The target is bacterial molybdopterin-guanine dinucleotide biosynthesis protein B: MKVLGISGWSGCGKTTLIVALIPRLWVHGLTVSTLKHAHHDVDLDVPGKDTYRHREAGAQEVILATGQRWALLHELREAPEPPLAELLTHLQPVDLVLVEGWKSGAYPKLEIWRPHAVNKPPRFPDDRTVIAVACDPLRDLSEYGRPELPIFSLDDVDGIADFIVQFSRTPE

The starting design is a 73-residue minibinder: MVILRSRLVTFDENHNPIGEEEKLATFDTASPKFREKALAQIHEFEREAKAKAEKLPPGWYVEATIHFEKAKQ

Predicted complex (target, then binder):
């Protein structure tokens, strides 16, 4: 199971790219799951429903199951936020996991950089875990001292998907 | 056999959903042309979504989603 981060500053298009990538990766025969880190509290259940009431009453974990899907809700209470490696153990085996929103860690990343939309420098010069860049607009990034990195136009979703397919098939 | 489900939701400037369109396409994964045909359909839907977005009033937008599912027997 390969792990690839989709990284970039807030507003750079991470979710948009992931959504466009998934069907292309599927067409290439990859099973793909995702993992997203959210920076604010989000209730994953609906107030007043049975499972919400179970959680409010103190249930540590609640499973909601239907004929179409199921979910496990784990309430942290006072426990610390789990690291990415622990969360990955909860996924069934797939060829690739795309990770959105996890800034740190040693796993490889594809960085999205949009200098006109996000007034922040790119991370790849200082983050050696970045293995590719999707840039909008497409430009020469040689001034940043990483000539080995593949660079894609952010609009070249097919090319980015082809890179990810090759990455997924590289031995660990 | 797999079904490509393509869904397009239009939103106004206040983020209210105004309309929804859905298309289904069926593909034979055993076909040697499966990848080519499936990618072509993805590209066609993306062009349609972009064309619709360009005709919308300022501040309005579309959200496009695409996924594959098994065809029911």
């Amino acid at each position: 199971m390969k792990v690839l981060g989709i990284s970039g500053w807030s507003g750079c298009g991470k979710t948009t790219l992931i959504v466009a990538l998934i069907p292309r990766l599927w067409v290439h025969g990859l099973t793909v799951s995702t993992l997203k880190h959210a920076h604010h509290d989000v209730d994953l259940d609906v107030p007043g429903k049975d499972t919400y009431r179970h959680r409010e009453a103190g249930a540590q974990e609640v499973i909601l199951a239907t004929g179409q899907r199921w979910a496990l809700l784990h309430e942290l209470r006072e426990a610390p936020e789990p690291p990415l490696a622990e969360l990955l153990t909860h996924l069934q085996p797939v060829d690739l996991v795309l990770v959105e929103g996890w800034k740190s860690g040693a796993y490889p990343k594809l960085e999205i950089w949009r200098p006109h939309a996000v007034n922040k420098p790119p991370r790849f010069p200082d983050d050696r875990t970045v293995i590719a860049v999707a840039c909008d607009p497409l430009r020469d990034l040689s001034e940043y001292g990483r000539p080995e990195l593949p660079i894609f136009s952010l609009d070249d979703v097919d090319g980015i998907a082809d890179f990810i397919v090759q990455f997924s098939r590289t031995p660990e | 056999m797999v079904i490509l489900r393509s869904r397009l939701v239009t939103f106004d400037e206040n983020h209210n959903p105004i309309g929804e369109e859905e298309k289904l396409a069926t593909f034979d994964t055993a076909s040697p042309k499966f990848r080519e045909k499936a990618l072509a359909q993805i590209h066609e839907f993306e062009r349609e979504a972009k064309a619709k977005a360009e005709k919308l009033p300022p501040g309005w937008y579309v959200e496009a989603t695409i996924h594959f599912e098994k065809a029911k027997q």

The site is helical, formed by the target's Val19, Ala20, Pro23, Arg24, Trp26, Val27, His28 and Asp158. All structures and binding outcomes here are computed, not measured. Each step edits the baseline, the best binder so far, and edits carry forward only where stated.

## Step 1: Arg35

Suppose we change arginine 35 to leucine. Would the design bind more poorly?

Yes, it is predicted to. Both side chains rest against the target's Val27 and His28 from the binder's first helix, so the contacts do not explain the loss.

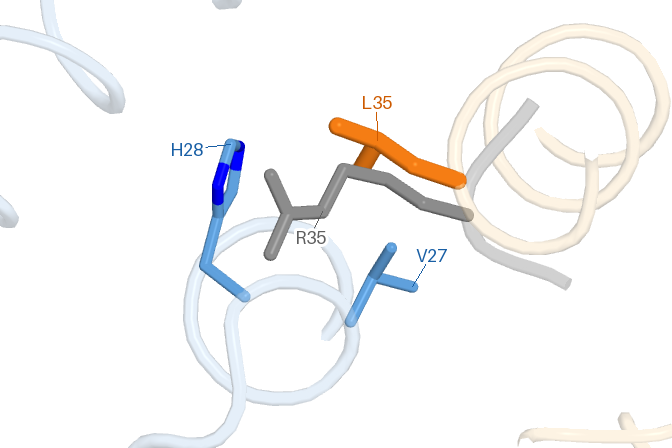
Arginine 35 (gray) to leucine (orange), with target Val27 and His28 (blue). In every panel, a dashed line is a polar contact in that particular model; the discussion ignores those that don't recur across predictions.

## Step 2: Ile42

Is isoleucine 42 to asparagine an upgrade?

No, a large predicted downgrade. Ile42, on the same helix, lies against the target's Pro23, whereas the variant cannot be placed reliably. A polar amide probably suits that nonpolar ring poorly.

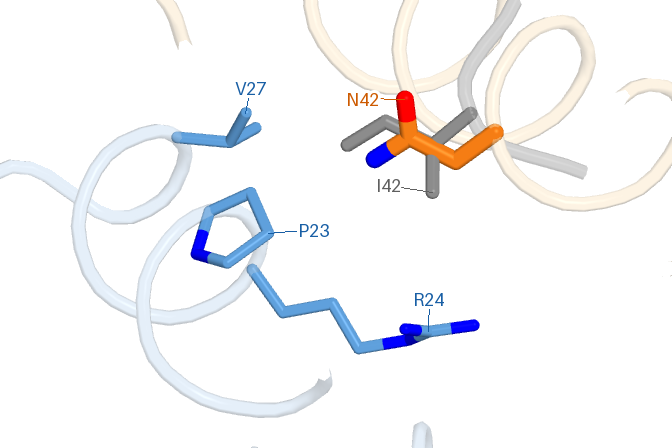
Isoleucine 42 to asparagine, with target Pro23, Arg24 and Val27.

## Step 3: Ala38 and Ile66

Could you say whether alanine 38 to leucine, with isoleucine 66 to methionine, is favourable for binding?

The pair is predicted to be very unfavourable. In the first helix, Leu38 keeps alanine's contact with target Val27 and also reaches Trp26. On the third strand, Met66 meets target Pro23 as isoleucine does. Target Val27 loses the binder's Phe68 but gains a backbone hydrogen bond from its Arg35. This step alone cannot apportion blame.

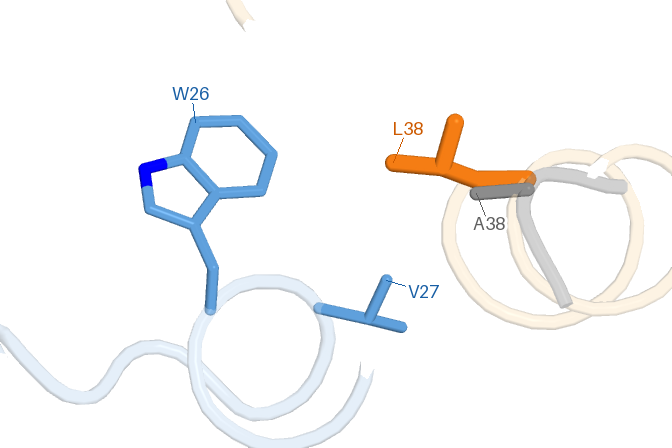
Alanine 38 to leucine, with target Trp26 and Val27.

## Step 4: Arg35

Is complex formation favoured or disfavoured by arginine 35 to proline?

Neither; predicted binding is about the same. Arginine leans on the target's Val27 and His28, while proline only grazes Val27, suggesting that arginine's contacts are dispensable.

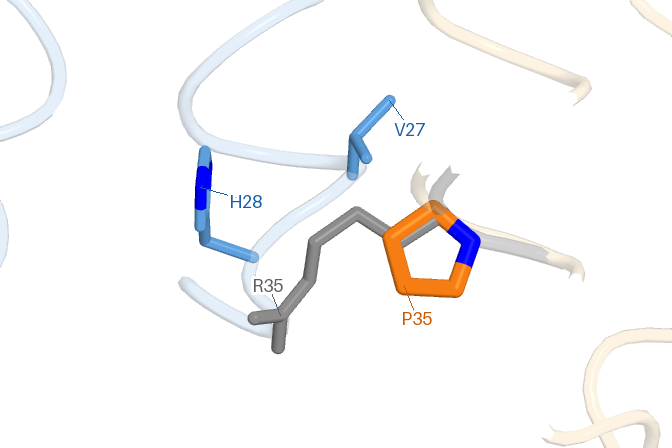
Arginine 35 to proline, with target Val27 and His28.

## Step 5: Ala38

Suppose alanine 38 to leucine stands alone. Would this make a poorer binder?

Yes, a far poorer one by prediction. Leucine again extends the contact from target Val27 to Trp26. The likely trouble is crowding, where a methyl group lets the helices sit close.

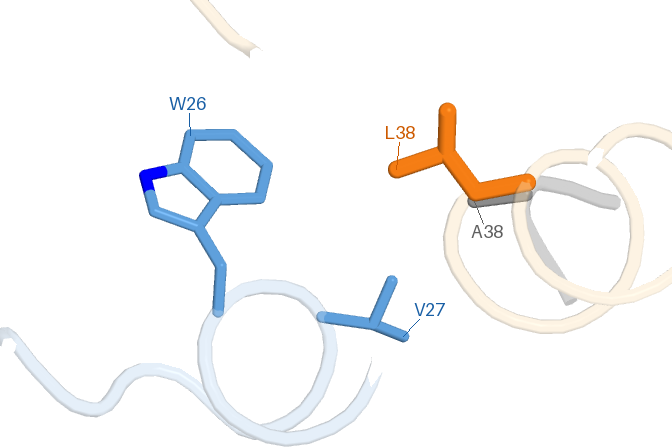
Alanine 38 to leucine, beside target Trp26 and Val27.

## Step 6: Ile42

Does isoleucine 42 to threonine count as an upgrade?

No, it is a computed downgrade. Threonine gives up target Pro23 and merely brushes Arg24, which the binder's Leu39 now touches. A smaller, more polar side chain seems to cover this patch less well.

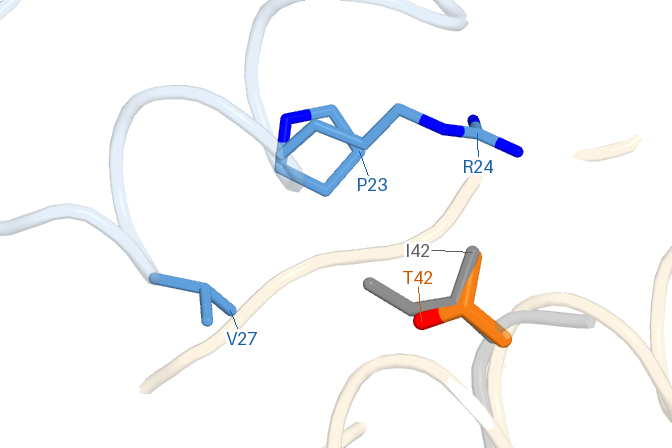
Isoleucine 42 to threonine, with target Pro23, Arg24 and Val27.

## Step 7: Ile42

Is isoleucine 42 to phenylalanine a favourable change?

No, it is modelled as unfavourable. The ring keeps target Pro23 and adds Arg24 and Val27, but the binder's Leu39 loses its hold on Val27. Size and shape apparently matter alongside nonpolar character.

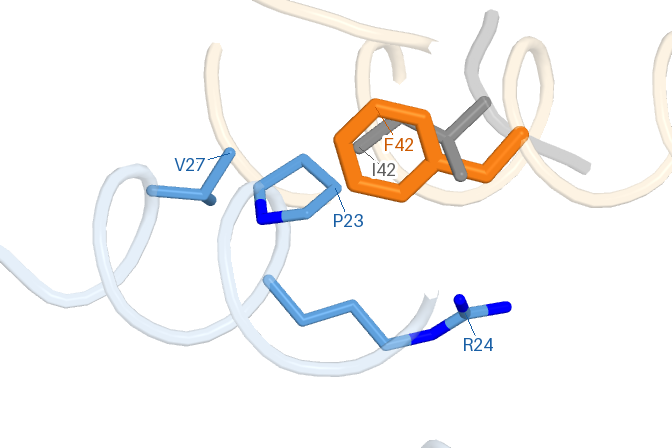
Isoleucine 42 to phenylalanine, with target Pro23, Arg24 and Val27.

## Step 8: Ile66

Does isoleucine 66 to glutamine favour or disfavour the complex?

It strongly favours it in the prediction, and this variant becomes the baseline. Both residues touch the target's Pro23. Elsewhere, the binder's Arg35 now sits near target Arg169, a pairing of like charges that should not help. The contacts leave the gain unexplained.

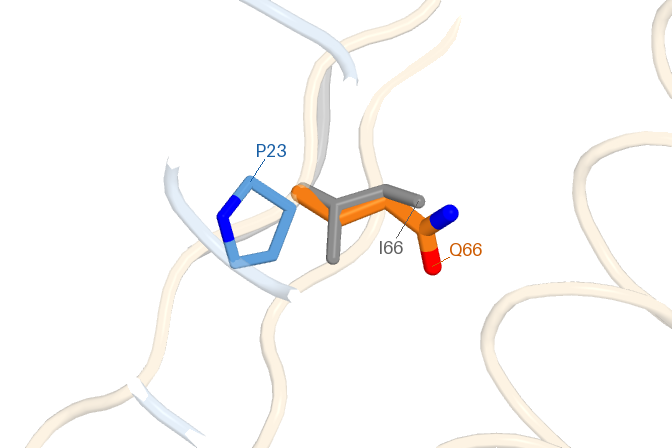
Isoleucine 66 to glutamine, with target Pro23.

## Step 9: Ala38 and Glu46

Suppose we combine alanine 38 to valine with glutamate 46 to asparagine. Would binding suffer?

Yes, predicted binding falls steeply. In the baseline's first helix, Ala38 meets target Val27 and Glu46 forms a salt bridge with target Arg24. The variant has no dependable bound arrangement. Added bulk, lost charge or both could be responsible.

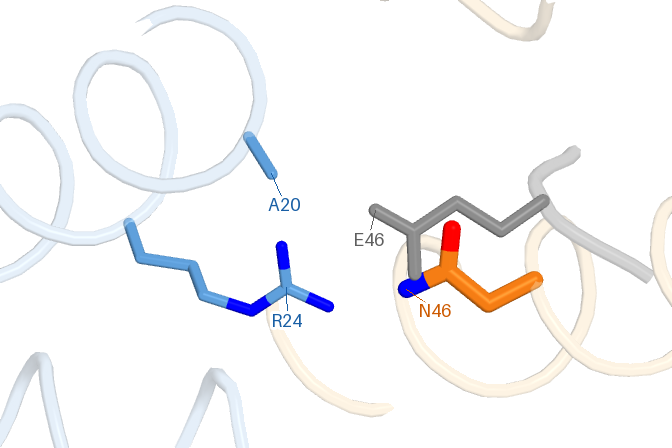
Glutamate 46 to asparagine, with target Ala20 and Arg24.

## Step 10: Leu39

Would leucine 39 to tryptophan be an upgrade?

No, a large downgrade is expected. From the first helix, leucine touches target Val27, while tryptophan also reaches Arg24 and His28. Its broad ring may be too bulky to let the helix settle.

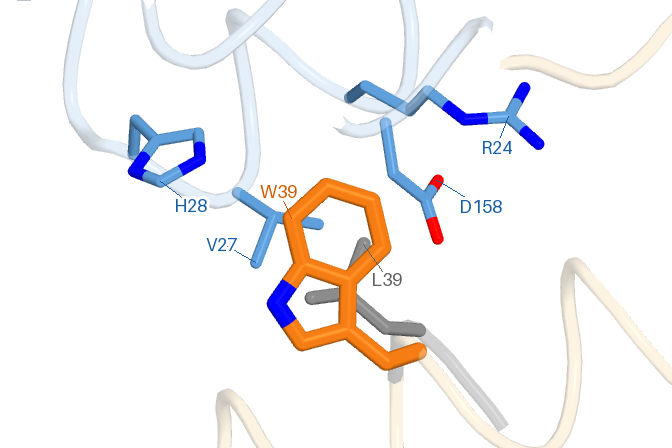
Leucine 39 to tryptophan, with target Arg24, Val27, His28 and Asp158.

## Step 11: Gln66 and Phe68

May I ask whether glutamine 66 to phenylalanine, with phenylalanine 68 to methionine, is favourable?

Together they are computed to be highly unfavourable. Position 66 still touches target Pro23. Along the same strand, Phe68 spans target Pro23, Trp26 and Val27, but methionine loses Pro23. Giving up either that aromatic ring or the glutamine could account for the drop.

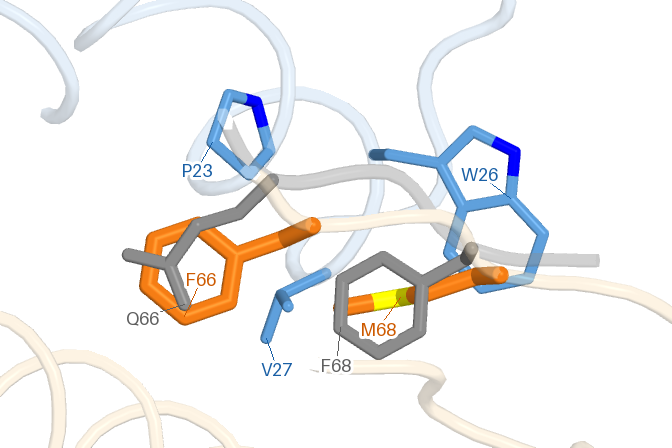
Glutamine 66 to phenylalanine and phenylalanine 68 to methionine, with target Pro23, Trp26 and Val27.

## Step 12: Ala38 and Phe68

Is the complex favoured or disfavoured by alanine 38 to arginine plus phenylalanine 68 to tryptophan?

Strongly disfavoured, according to the prediction. Both original residues meet target Val27, and Phe68 also covers Pro23 and Trp26. The variant's placement is too uncertain to assign contacts. Two larger side chains may overfill the space, though their effects cannot be separated.

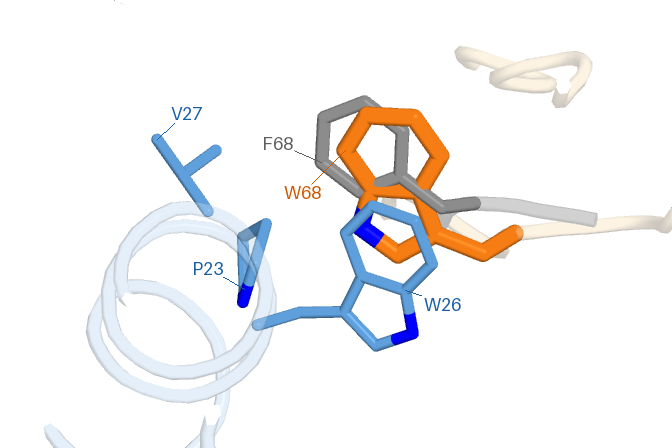
Phenylalanine 68 to tryptophan, overlaid on the baseline's pose, with target Pro23, Trp26 and Val27.

## Step 13: Phe34

Suppose the edit is phenylalanine 34 to isoleucine. Would the binder be poorer?

Yes, poorer as modelled. Phe34, in the first helix, rests on target Trp26 and Val27, whereas isoleucine makes no lasting target contact. It probably lacks the ring's reach.

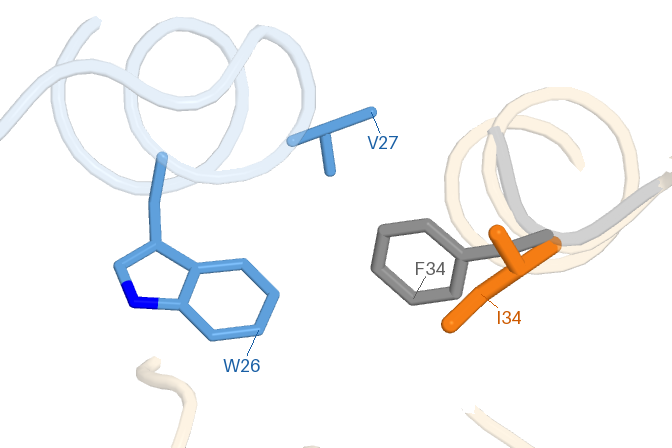
Phenylalanine 34 to isoleucine, with target Trp26 and Val27.

## Step 14: Arg35 and His43

Is arginine 35 to lysine, together with histidine 43 to arginine, an upgrade?

Yes, a predicted upgrade, and both edits join Gln66 in the baseline. Lys35 keeps target Val27, leaves His28 and avoids the close like charge of Arg169. Further along the helix, Arg43 replaces histidine's hydrogen bond to target Asp158 with a salt bridge. The binder's Leu39 and Ile42 also gain contact with target Arg24. Better charge matching is plausible, but neither edit can be credited alone.

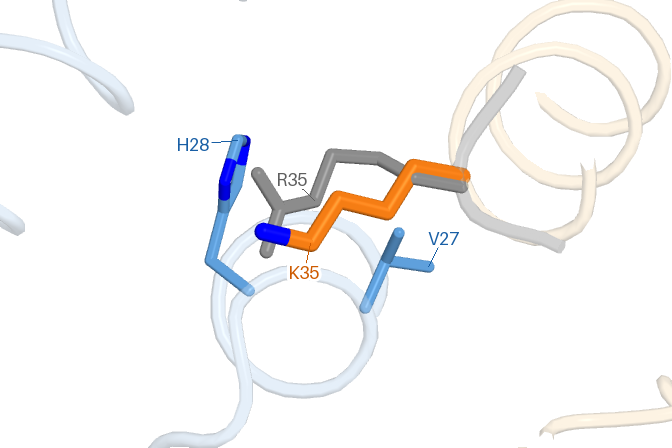
Arginine 35 to lysine, with target Val27 and His28.

## Step 15: Lys35 and Glu46

Could you say whether lysine 35 to glutamate, with glutamate 46 to aspartate, is favourable?

The prediction is unfavourable. Position 35 still touches target Val27, the shorter Asp46 retains the salt bridge to target Arg24, and the binder's Arg43 adds packing against target Asp158. These contacts reveal no clear cause.

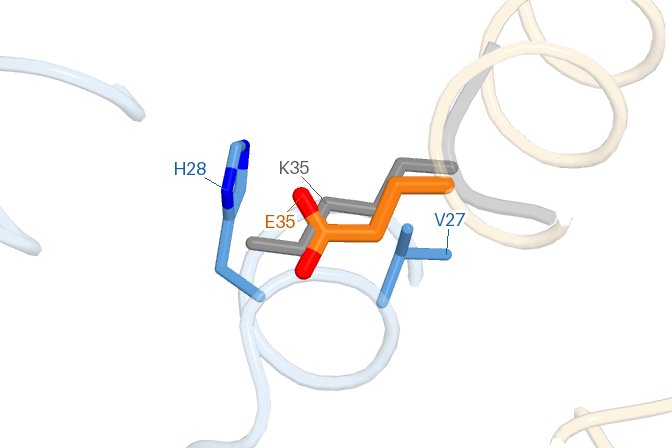
Lysine 35 to glutamate, with target Val27 and His28.

## Step 16: Glu22

Does glutamate 22 to isoleucine favour or disfavour complex formation?

Neither; computed binding is about equal, and the baseline stands. This second-strand position has no steady contact with the target in either form, which probably explains the indifference.

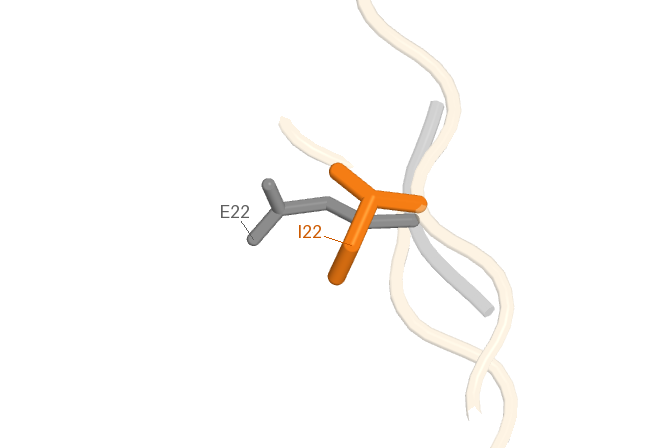
Glutamate 22 to isoleucine, with no target residue near enough to show.

## The resulting design

The best of these variants carries arginine 35 to lysine, histidine 43 to arginine and isoleucine 66 to glutamine. It is predicted to bind far better than the start, with a confidently modelled interface.

Its sequence is: MVILRSRLVTFDENHNPIGEEEKLATFDTASPKFKEKALAQIREFEREAKAKAEKLPPGWYVEATQHFEKAKQ

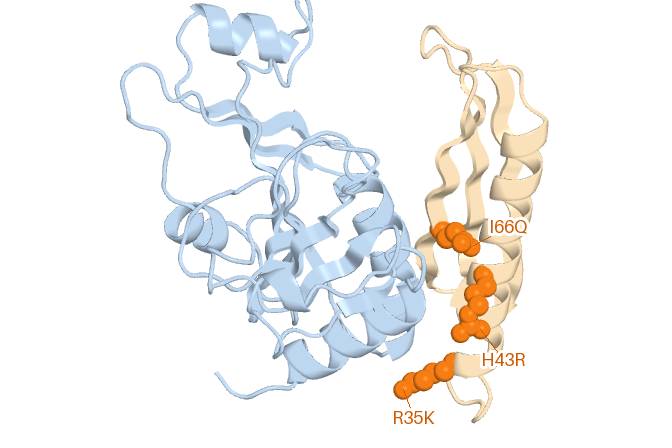
The final complex, with the target pale blue, the binder pale orange and side chains that differ from the start as orange spheres.

What does this target want from a binder?

The predictions favour closely fitted nonpolar cover over the target's Pro23, Trp26 and Val27. On the binder, that means an aromatic Phe34, a small Ala38, and medium-sized aliphatic Leu39 and Ile42. Phe68 spans the whole patch, though it is never edited alone. The binder's Val2 and Thr65 add untested contacts with target Trp26 and Val19, respectively.

Around this core, the predictions favour glutamine over isoleucine at binder position 66, and a design with matched charges: Arg43 facing target Asp158 and Glu46 facing target Arg24, alongside Lys35. They argue against extra bulk at 38 or 39, a polar or aromatic residue at 42, and losing the ring at 34. Touching more of the target does not by itself improve predicted binding.